# Exploring substitutions in a nanobody against ribosomal protein bS16

The target is small ribosomal subunit protein bS16 from Acidobacterium capsulatum.

Target sequence: MVMIRLARMGARKQPYYRIVVIEKRSARNGRSLEVVGTYNPRTNPASVELKRDRIDYWTGKGAQMSDRVAKLVQQNPAPAAA

Starting nanobody, numbered sequentially along the chain: QWQLVESGGGLVQAGGSLRLSCTASGFTDPIYGMGWYRQTAGNEREWVAFILRSGTIDYADSVKGRFTISRDNAKNTVYLQMNSLKPEDTAVYYCATMTISDGKMRRYWGQGTPVTVSS

The two are predicted to dock like this:
């Protein structure tokens, strides 16, 4: 099963996240297939980088977003056609 | 009370064309994207094409150049134009819709429309 989820990278009490595509079949947790963004909640406003073409690719093919990733995508929509 | 209504399937000779359509109705949440999957007997559902709200479109390698996905936003309808059909394209074709609402992604499926491509 392919998922898109947050991976914590930052120091204790200093959270920083990669947004990663992962396949659940590794003995050590799922294997990271691709990094598709970053999320830094410590900035003001919070910094969100979405590689939208990569997220769209995996999502369209059936990857499931975790609730946290879905919230970030919802709050940071792609610009409307213009 | 959501519905996904597929149509346009049928029997066609190899080299022929079909146009599938899928109309979404009754969704209260914003639609993030729509797409097509297909399934042959004894196999898992295979992704074919998608079109997202952003306008992003992609296709499985096996159908690139032959299939075209498009959408009519006024009718909440997505189309799959299938040209140069091959016997390998024989499958039940499913429309799928994705919503993102309240921080959750949900995926919904139509009932499927059979396509048979004869040699």
């Amino acid at each position: 099963m392919v998922m898109i989820r947050l991976a914590r990278m930052g120091a204790r009490k200093q959270p920083y996240y990669r947004i990663v595509v992962i396949e659940k079949r590794s003995a050590r947790n799922g294997r990271s297939l691709e990094v598709v963004g970053t999320y830094n909640p410590r900035t003001n406003p919070a910094s969100v980088e979405l590689k939208r073409d990569r997220i769209d690719y995996w999502t369209g093919k059936g990857a499931q977003m975790s609730d946290r990733v879905a919230k970030l995508v919802q709050q940071n929509p792609a610009p409307a056609a213009a | 009370q959501w519905q996904l209504v597929e149509s346009g399937g049928g029997l066609v000779q190899a080299g022929g064309s079909l146009r599938l359509s899928c109309t979404a109705s009754g969704f209260t949440d914003p639609i993030y994207g729509m797409g097509w999957y297909r399934q042959t007997a004894g196999n898992e559902r295979e992704w074919v094409a998608f079109i997202l709200r952003s306008g992003t479109i992609d296709y499985a390698d096996s159908v690139k150049g032959r299939f075209t996905i498009s959408r009519d936003n006024a009718k909440n309808t997505v189309y799959l134009q299938m040209n140069s059909l091959k016997p390998e394209d024989t499958a039940v074709y499913y429309c799928a819709t994705m919503t993102i609402s309240d921080g959750k992604m949900r995926r919904y499926w139509g009932q499927g429309t059979p396509v048979t491509v004869s040699s």

None of these binders has been made or tested, so every structure and binding effect here is a prediction.

## G33S+R53S

The first variant puts serine in place of the binder's Gly33, in CDR1, and Arg53, in CDR2. Neither original residue has a consistent contact with the target. Here G33S+R53S lowers predicted binding.

The variant has no reliable modelled position on the target, so contacts cannot explain the drop, and neither substitution can be singled out. The starting design remains the reference, the best design so far and the one on which the next variant is built.

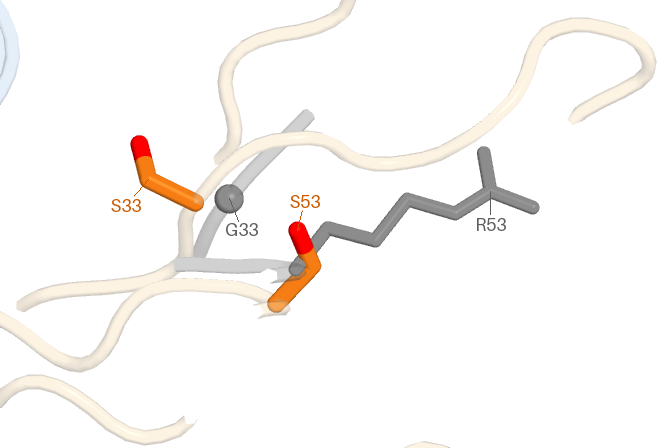
G33S+R53S, with old side chains in gray and new ones in orange; target residues, blue in close-ups, are too distant to appear here. Only one of the repeated predictions is pictured each time, with dashes for its possible hydrogen bonds; the discussion ignores those that don't recur across predictions.

## S54M

In the binder's CDR2, Ser54 hydrogen-bonds to Asp56 on a target helix. After S54M, the binder is predicted to bind about as before.

Methionine has no hydroxyl to make that bond, which suggests the bond is dispensable, although the variant's placement is too uncertain to show whether anything compensates. Ser54 stays.

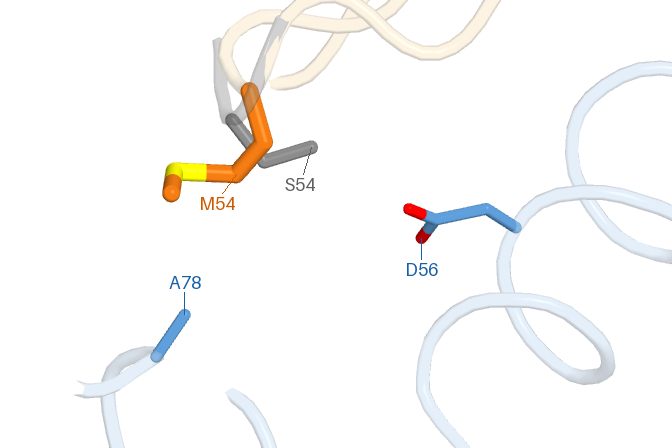
S54M, with target residues Asp56 and Ala78.

## M105D+R107Y

Two CDR3 residues change together. The binder's Met105 rests against target Gln64 and Met65 and makes a backbone hydrogen bond to Gln64. Its Arg107 lies against target Gly62 and hydrogen-bonds to the backbone of Thr59 and Ala63. Put simply, M105D+R107Y is expected to make this binder stick less tightly.

No dependable bound structure emerges. Aspartate may be a poor replacement for a greasy methionine, and tyrosine cannot offer arginine's several hydrogen-bond donors, but either substitution could be responsible. Both are dropped.

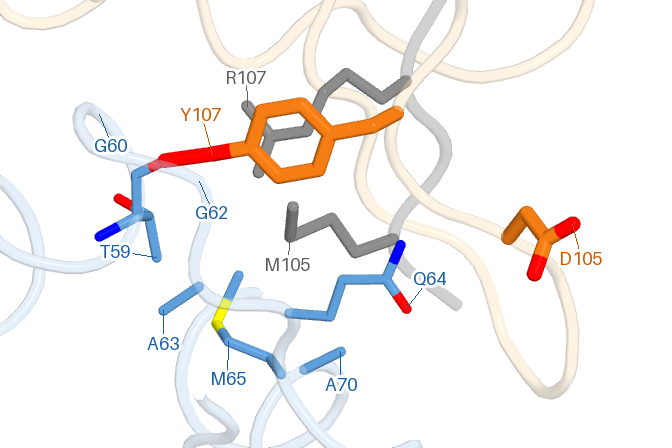
M105D+R107Y, with target residues including Thr59, Gly62, Ala63, Gln64 and Met65.

## Y32I

Tyr32, in the binder's CDR1, hydrogen-bonds to target Asp56 and leans on Thr59. The Y32I variant's predicted affinity sinks below that of the reference.

Where the isoleucine ends up is unclear. Its side chain cannot form hydrogen bonds, so leaving the target's Asp56 without this polar partner is a plausible cost. The reference keeps Tyr32.

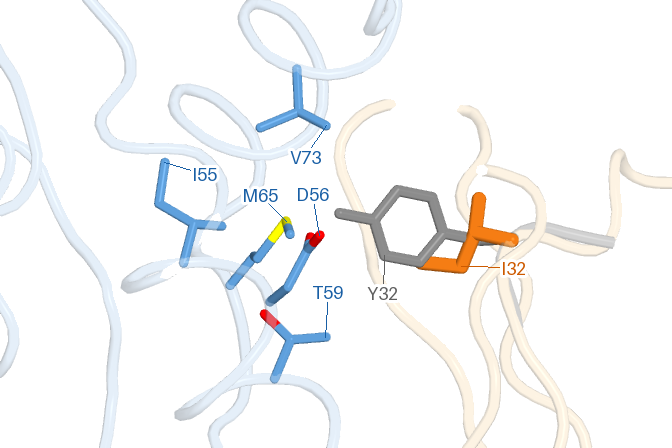
Y32I laid onto the earlier design's pose, with target residues Ile55, Asp56, Thr59, Met65 and Val73.

## D102Q

The binder's Asp102, in CDR3, only grazes target Gln74. Here D102Q keeps predicted binding roughly steady.

The model cannot place this variant with any certainty, but the result hints that a negative charge is not essential at this position. With no clear gain, the substitution is set aside.

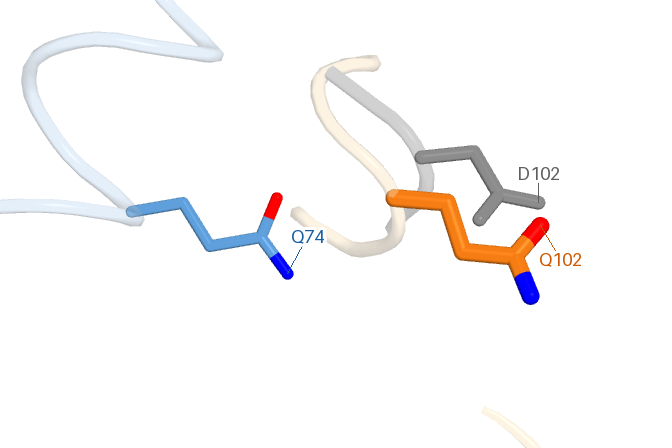
D102Q, with target residue Gln74.

## L52Y

Leu52, in the binder's CDR2, sits against target Asp56. After L52Y, the binder is expected to bind more loosely.

There is no trustworthy arrangement from which to read new contacts. One possibility is that a long, rigid tyrosine fits beside this helix less comfortably than leucine does. Leu52 is retained.

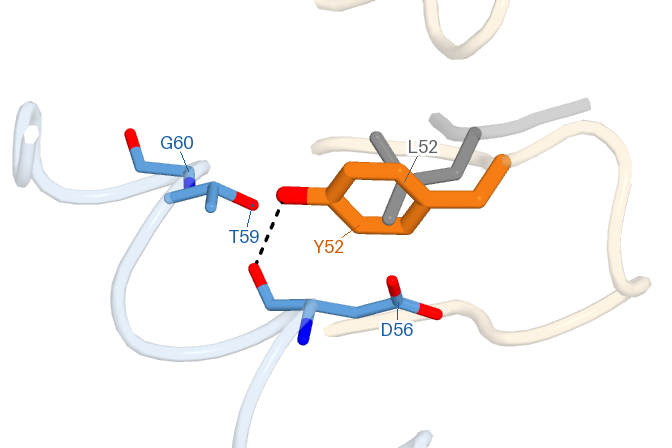
L52Y, with target residues Asp56, Thr59 and Gly60.

## R53S+G103Y

The binder's Arg53 has no lasting contact with the target, while its Gly103, in CDR3, makes a backbone hydrogen bond to target Gln74. Put simply, R53S+G103Y makes the modelled binder stick more tightly.

Tyr103 keeps the backbone bond and adds packing against target Lys71 and Gln74, while Ser53 remains uninvolved. Giving position 103 a side chain that can lie along the helix is the more visible explanation, but the pair does not separate the two effects. Both substitutions enter the new reference.

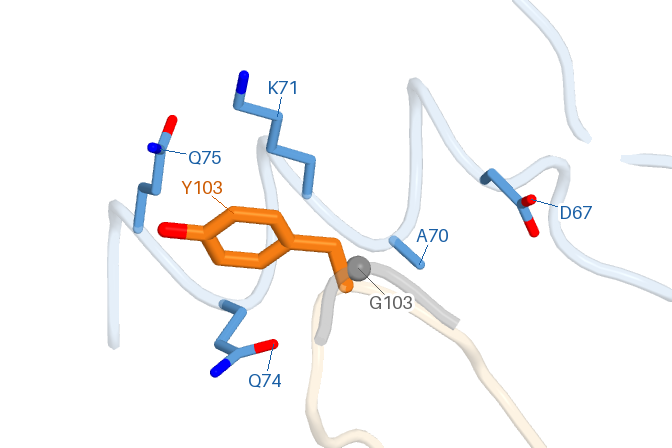
G103Y, with target residues Asp67, Ala70, Lys71, Gln74 and Gln75.

## K104R

Next along CDR3, the binder's Lys104 lies against target Asp67 and forms a salt bridge with it. The K104R variant's computed affinity stays about level with the reference.

Arginine preserves the salt bridge, so either positive side chain seems able to serve this acidic partner. Lys104 is kept.

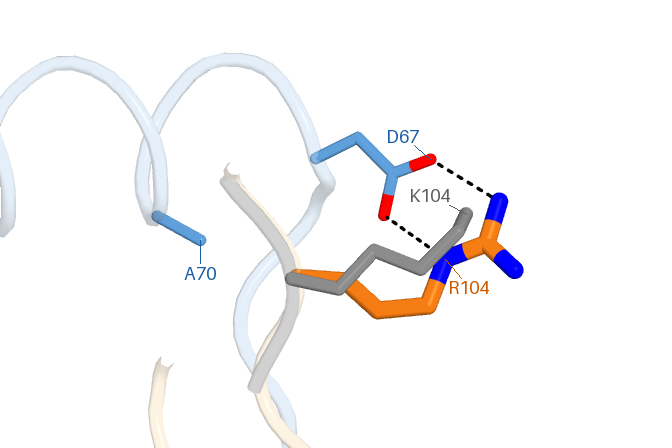
K104R, with target residues Asp67 and Ala70.

## D102L

In the current reference, the binder's Asp102 makes a backbone hydrogen bond to target Gln74. Here D102L lowers modelled binding.

Leucine loses that bond and merely brushes Gln74, although the binder's Met105 gains a backbone hydrogen bond to target Gln64. Since glutamine is tolerated in the starting design, this spot in the loop may be less suited to a hydrophobic side chain. The reference is unchanged.

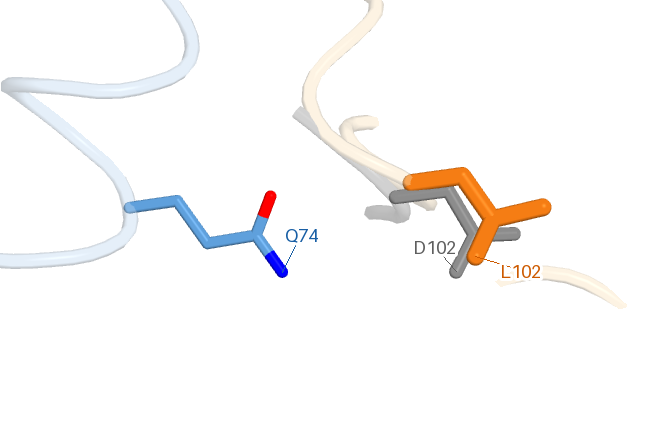
D102L, with target residue Gln74.

## G33W

Back in CDR1, the binder's Gly33 has no side chain and no persistent contact with the target. After G33W, the binder is predicted to bind tighter.

Trp33 spreads across target Asp56, Thr59 and Gly60 and hydrogen-bonds to Thr59. Its broad ring probably suits the surface left open by the tiny Gly60, while its ring NH supplies a donor.

The neighbors adjust too. Binder Tyr32 gives up its bond to target Asp56 and its contact with Thr59, reaching Val73 instead, and framework Trp47 loses its bond to the backbone of target Gly60. Binder Phe50 now touches target Lys61, and binder Leu52 touches target Asp53. G33W is carried forward.

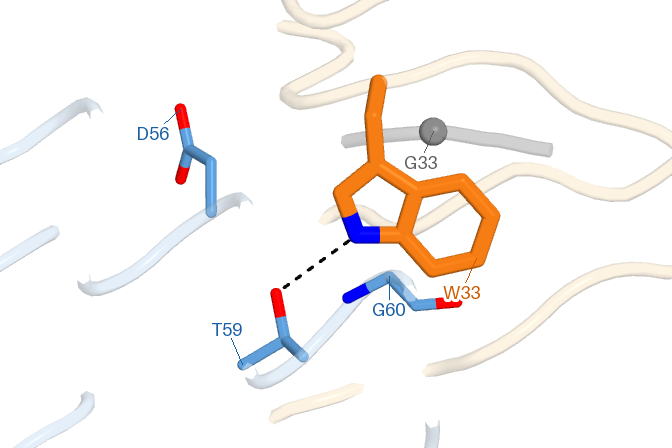
G33W, with target residues Asp56, Thr59 and Gly60.

## Y103N

The binder's Tyr103 now lies along target Lys71, Gln74 and Gln75, with its backbone still bonded to Gln74. Put simply, Y103N is expected to leave this binder sticking much as before.

Asparagine retains the Lys71 contact and the backbone bond but gives up the remaining packing. The ring's extra reach therefore appears to add little. Tyr103 stays in the reference.

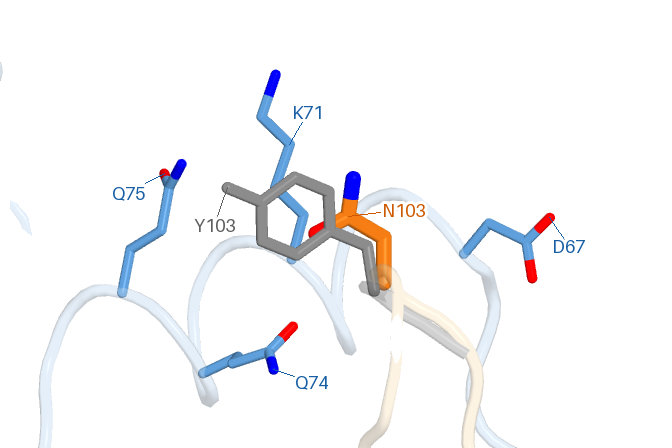
Y103N, with target residues Asp67, Lys71, Gln74 and Gln75.

## W33M

The binder's Trp33 covers target Asp56, Thr59 and Gly60 and hydrogen-bonds to Thr59. The W33M variant's predicted affinity sinks far below that of the reference.

Methionine reaches Asp56 and Gly60 but loses both interactions with Thr59. Binder Leu52 and Ser54 also let go of target Asp53, and binder Phe50 parts from target Lys61, though binder Tyr32 recovers its bond to target Asp56. A flexible hydrophobic chain apparently cannot replace a flat ring that both packs and donates a hydrogen bond. Trp33 remains.

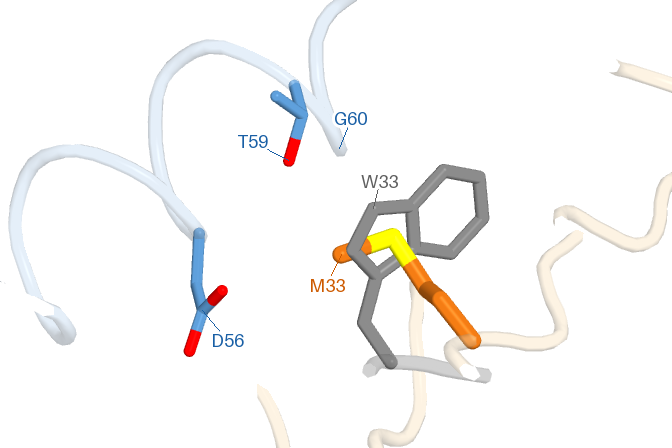
W33M, with target residues Asp56, Thr59 and Gly60.

## D102T

In this reference, the binder's Asp102 makes only glancing contact with target Gln74. Here D102T sharply lowers predicted binding.

Threonine has no consistent target contact, and binder Leu52 loses touch with target Asp53. These small changes do not explain so large a drop. Threonine branches close to the backbone and might disturb the shape of CDR3, but that is conjecture. Asp102 is kept.

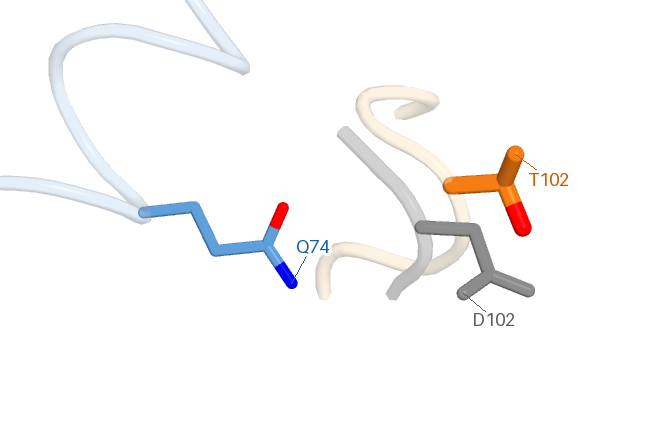
D102T, with target residue Gln74.

## I100F

Ile100, in the binder's CDR3, nestles among target Met65, Ala70, Val73 and Gln74 and makes a backbone hydrogen bond to Gln74. After I100F, the binder is expected to bind much more loosely.

Phenylalanine still meets the hydrophobic residues but loses Gln74 entirely. Elsewhere, binder Tyr32, Leu52 and Met98 lose contact with target Val73, Asp53 and Met65, respectively, while binder Asp58 gains contact with target Tyr57. The ring may be too bulky for this patch, shifting the rest of the interface. The reference retains Ile100.

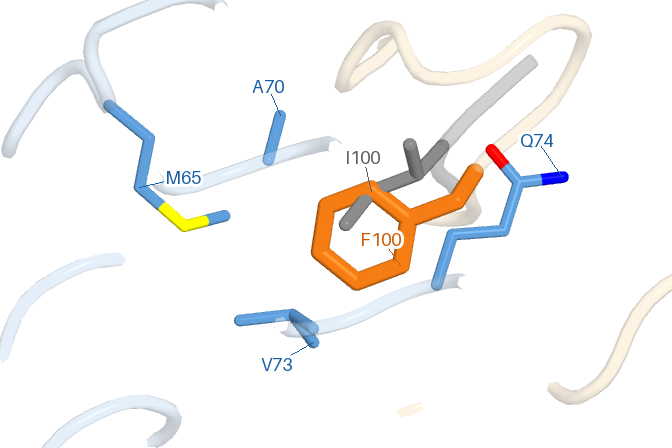
I100F, with target residues Met65, Ala70, Val73 and Gln74.

## Y32R

With Trp33 beside it, the binder's Tyr32 rests against target Arg52, Asp56 and Val73. Put simply, Y32R is predicted to make this binder stick more tightly.

Arg32 lies against target Asp56 and forms a salt bridge with it. Binder Asp58 also gains packing and a hydrogen bond with target Tyr57, while binder Met98 loses contact with target Met65. Charge pairing is a likely reason for the gain, and it fits the earlier loss with isoleucine, which offers Asp56 no polar group. Y32R joins the reference.

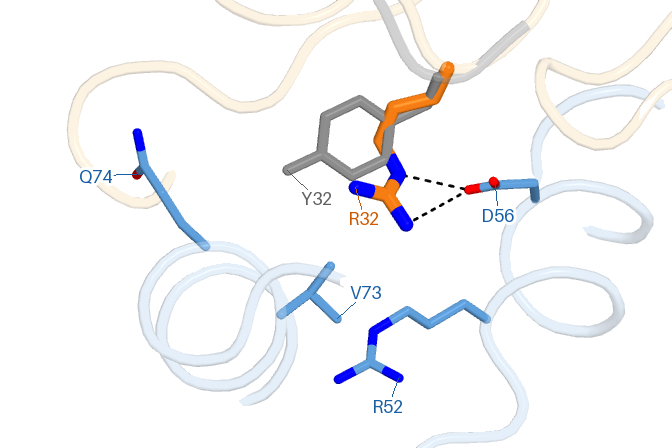
Y32R, with target residues Arg52, Asp56, Val73 and Gln74.

## L52Y in a different background

The binder's Leu52 now touches both Asp56 and Tyr57 on the target, giving this substitution new surroundings. The L52Y variant's computed affinity falls below that of the reference.

Tyrosine touches the same residues, but binder Phe50 loses its packing against target Tyr57 and Lys61, and binder Asp58 loses its bond to Tyr57. In exchange, binder Arg32 reaches target Val73, and binder Tyr103 bonds to target Gln75. The larger ring probably unsettles its CDR2 neighbors, which would fit its poorer showing in both backgrounds. Leu52 stays.

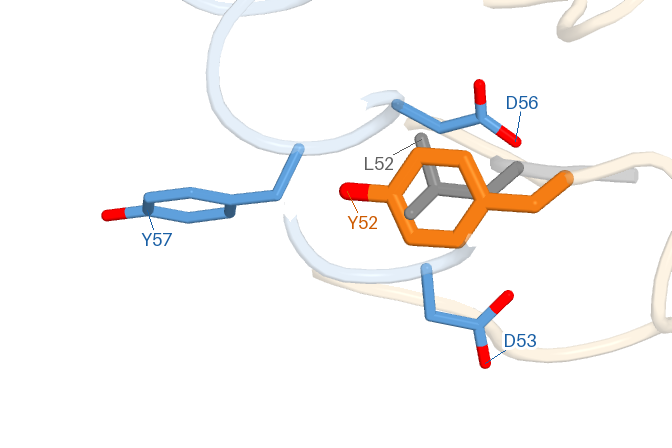
L52Y, with target residues Asp53, Asp56 and Tyr57.

## The resulting design: Y32R+G33W+R53S+G103Y

The best design overall carries Y32R+G33W+R53S+G103Y. Its predicted binding is far better than that of the starting nanobody, and its interface is modelled with confidence.

Final sequence: QWQLVESGGGLVQAGGSLRLSCTASGFTDPIRWMGWYRQTAGNEREWVAFILSSGTIDYADSVKGRFTISRDNAKNTVYLQMNSLKPEDTAVYYCATMTISDYKMRRYWGQGTPVTVSS

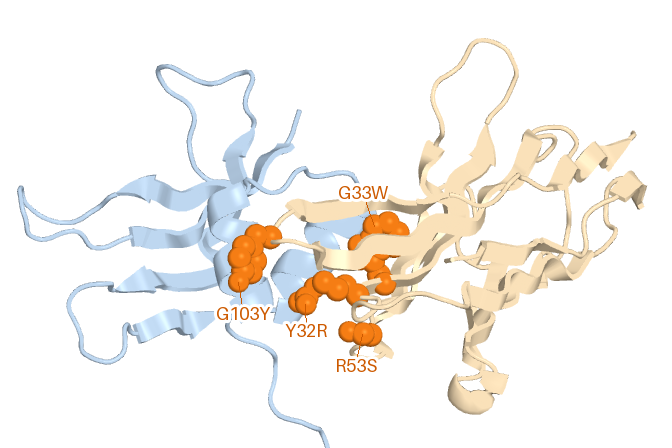
The whole final complex, with the target in pale blue, the binder in pale orange and the side chains that differ from the start as orange spheres.

## What bS16 wants from a binder

Along the target helix that carries Asp53 through Lys61, the predictions favor broad packing combined with matched polar groups. Binder position 33 does best with tryptophan, which covers target Gly60 and bonds to Thr59, and position 32 with arginine, which pairs with target Asp56. The binder's Trp47, Phe50 and Leu52 supply further packing. Around them, binder Ser54 and Thr56 bond to target Asp53, binder Tyr37 bonds to the backbone of target Gly60, and binder Asp58 engages target Tyr57 and Lys61.

Across the target's following loop and helix, the predictions favor isoleucine at binder position 100, against target Met65, Ala70 and Val73. Either lysine or arginine serves at position 104, opposite target Asp67, and either tyrosine or asparagine at 103, touching target Lys71 with a backbone bond to Gln74. Binder Met105 and Arg107 hold the target loop through packing and hydrogen bonds to its backbone, and both look worth keeping, though they were changed only as a pair.

The predictions argue against swapping the binder's Leu52 for tyrosine or Ile100 for phenylalanine, and against isoleucine at 32 or methionine at 33. They also disfavor leucine and especially threonine at 102, even though that position hardly meets the target. Added bulk seems most useful where the binder leaves room to fill, and costly where a smaller side chain already fits.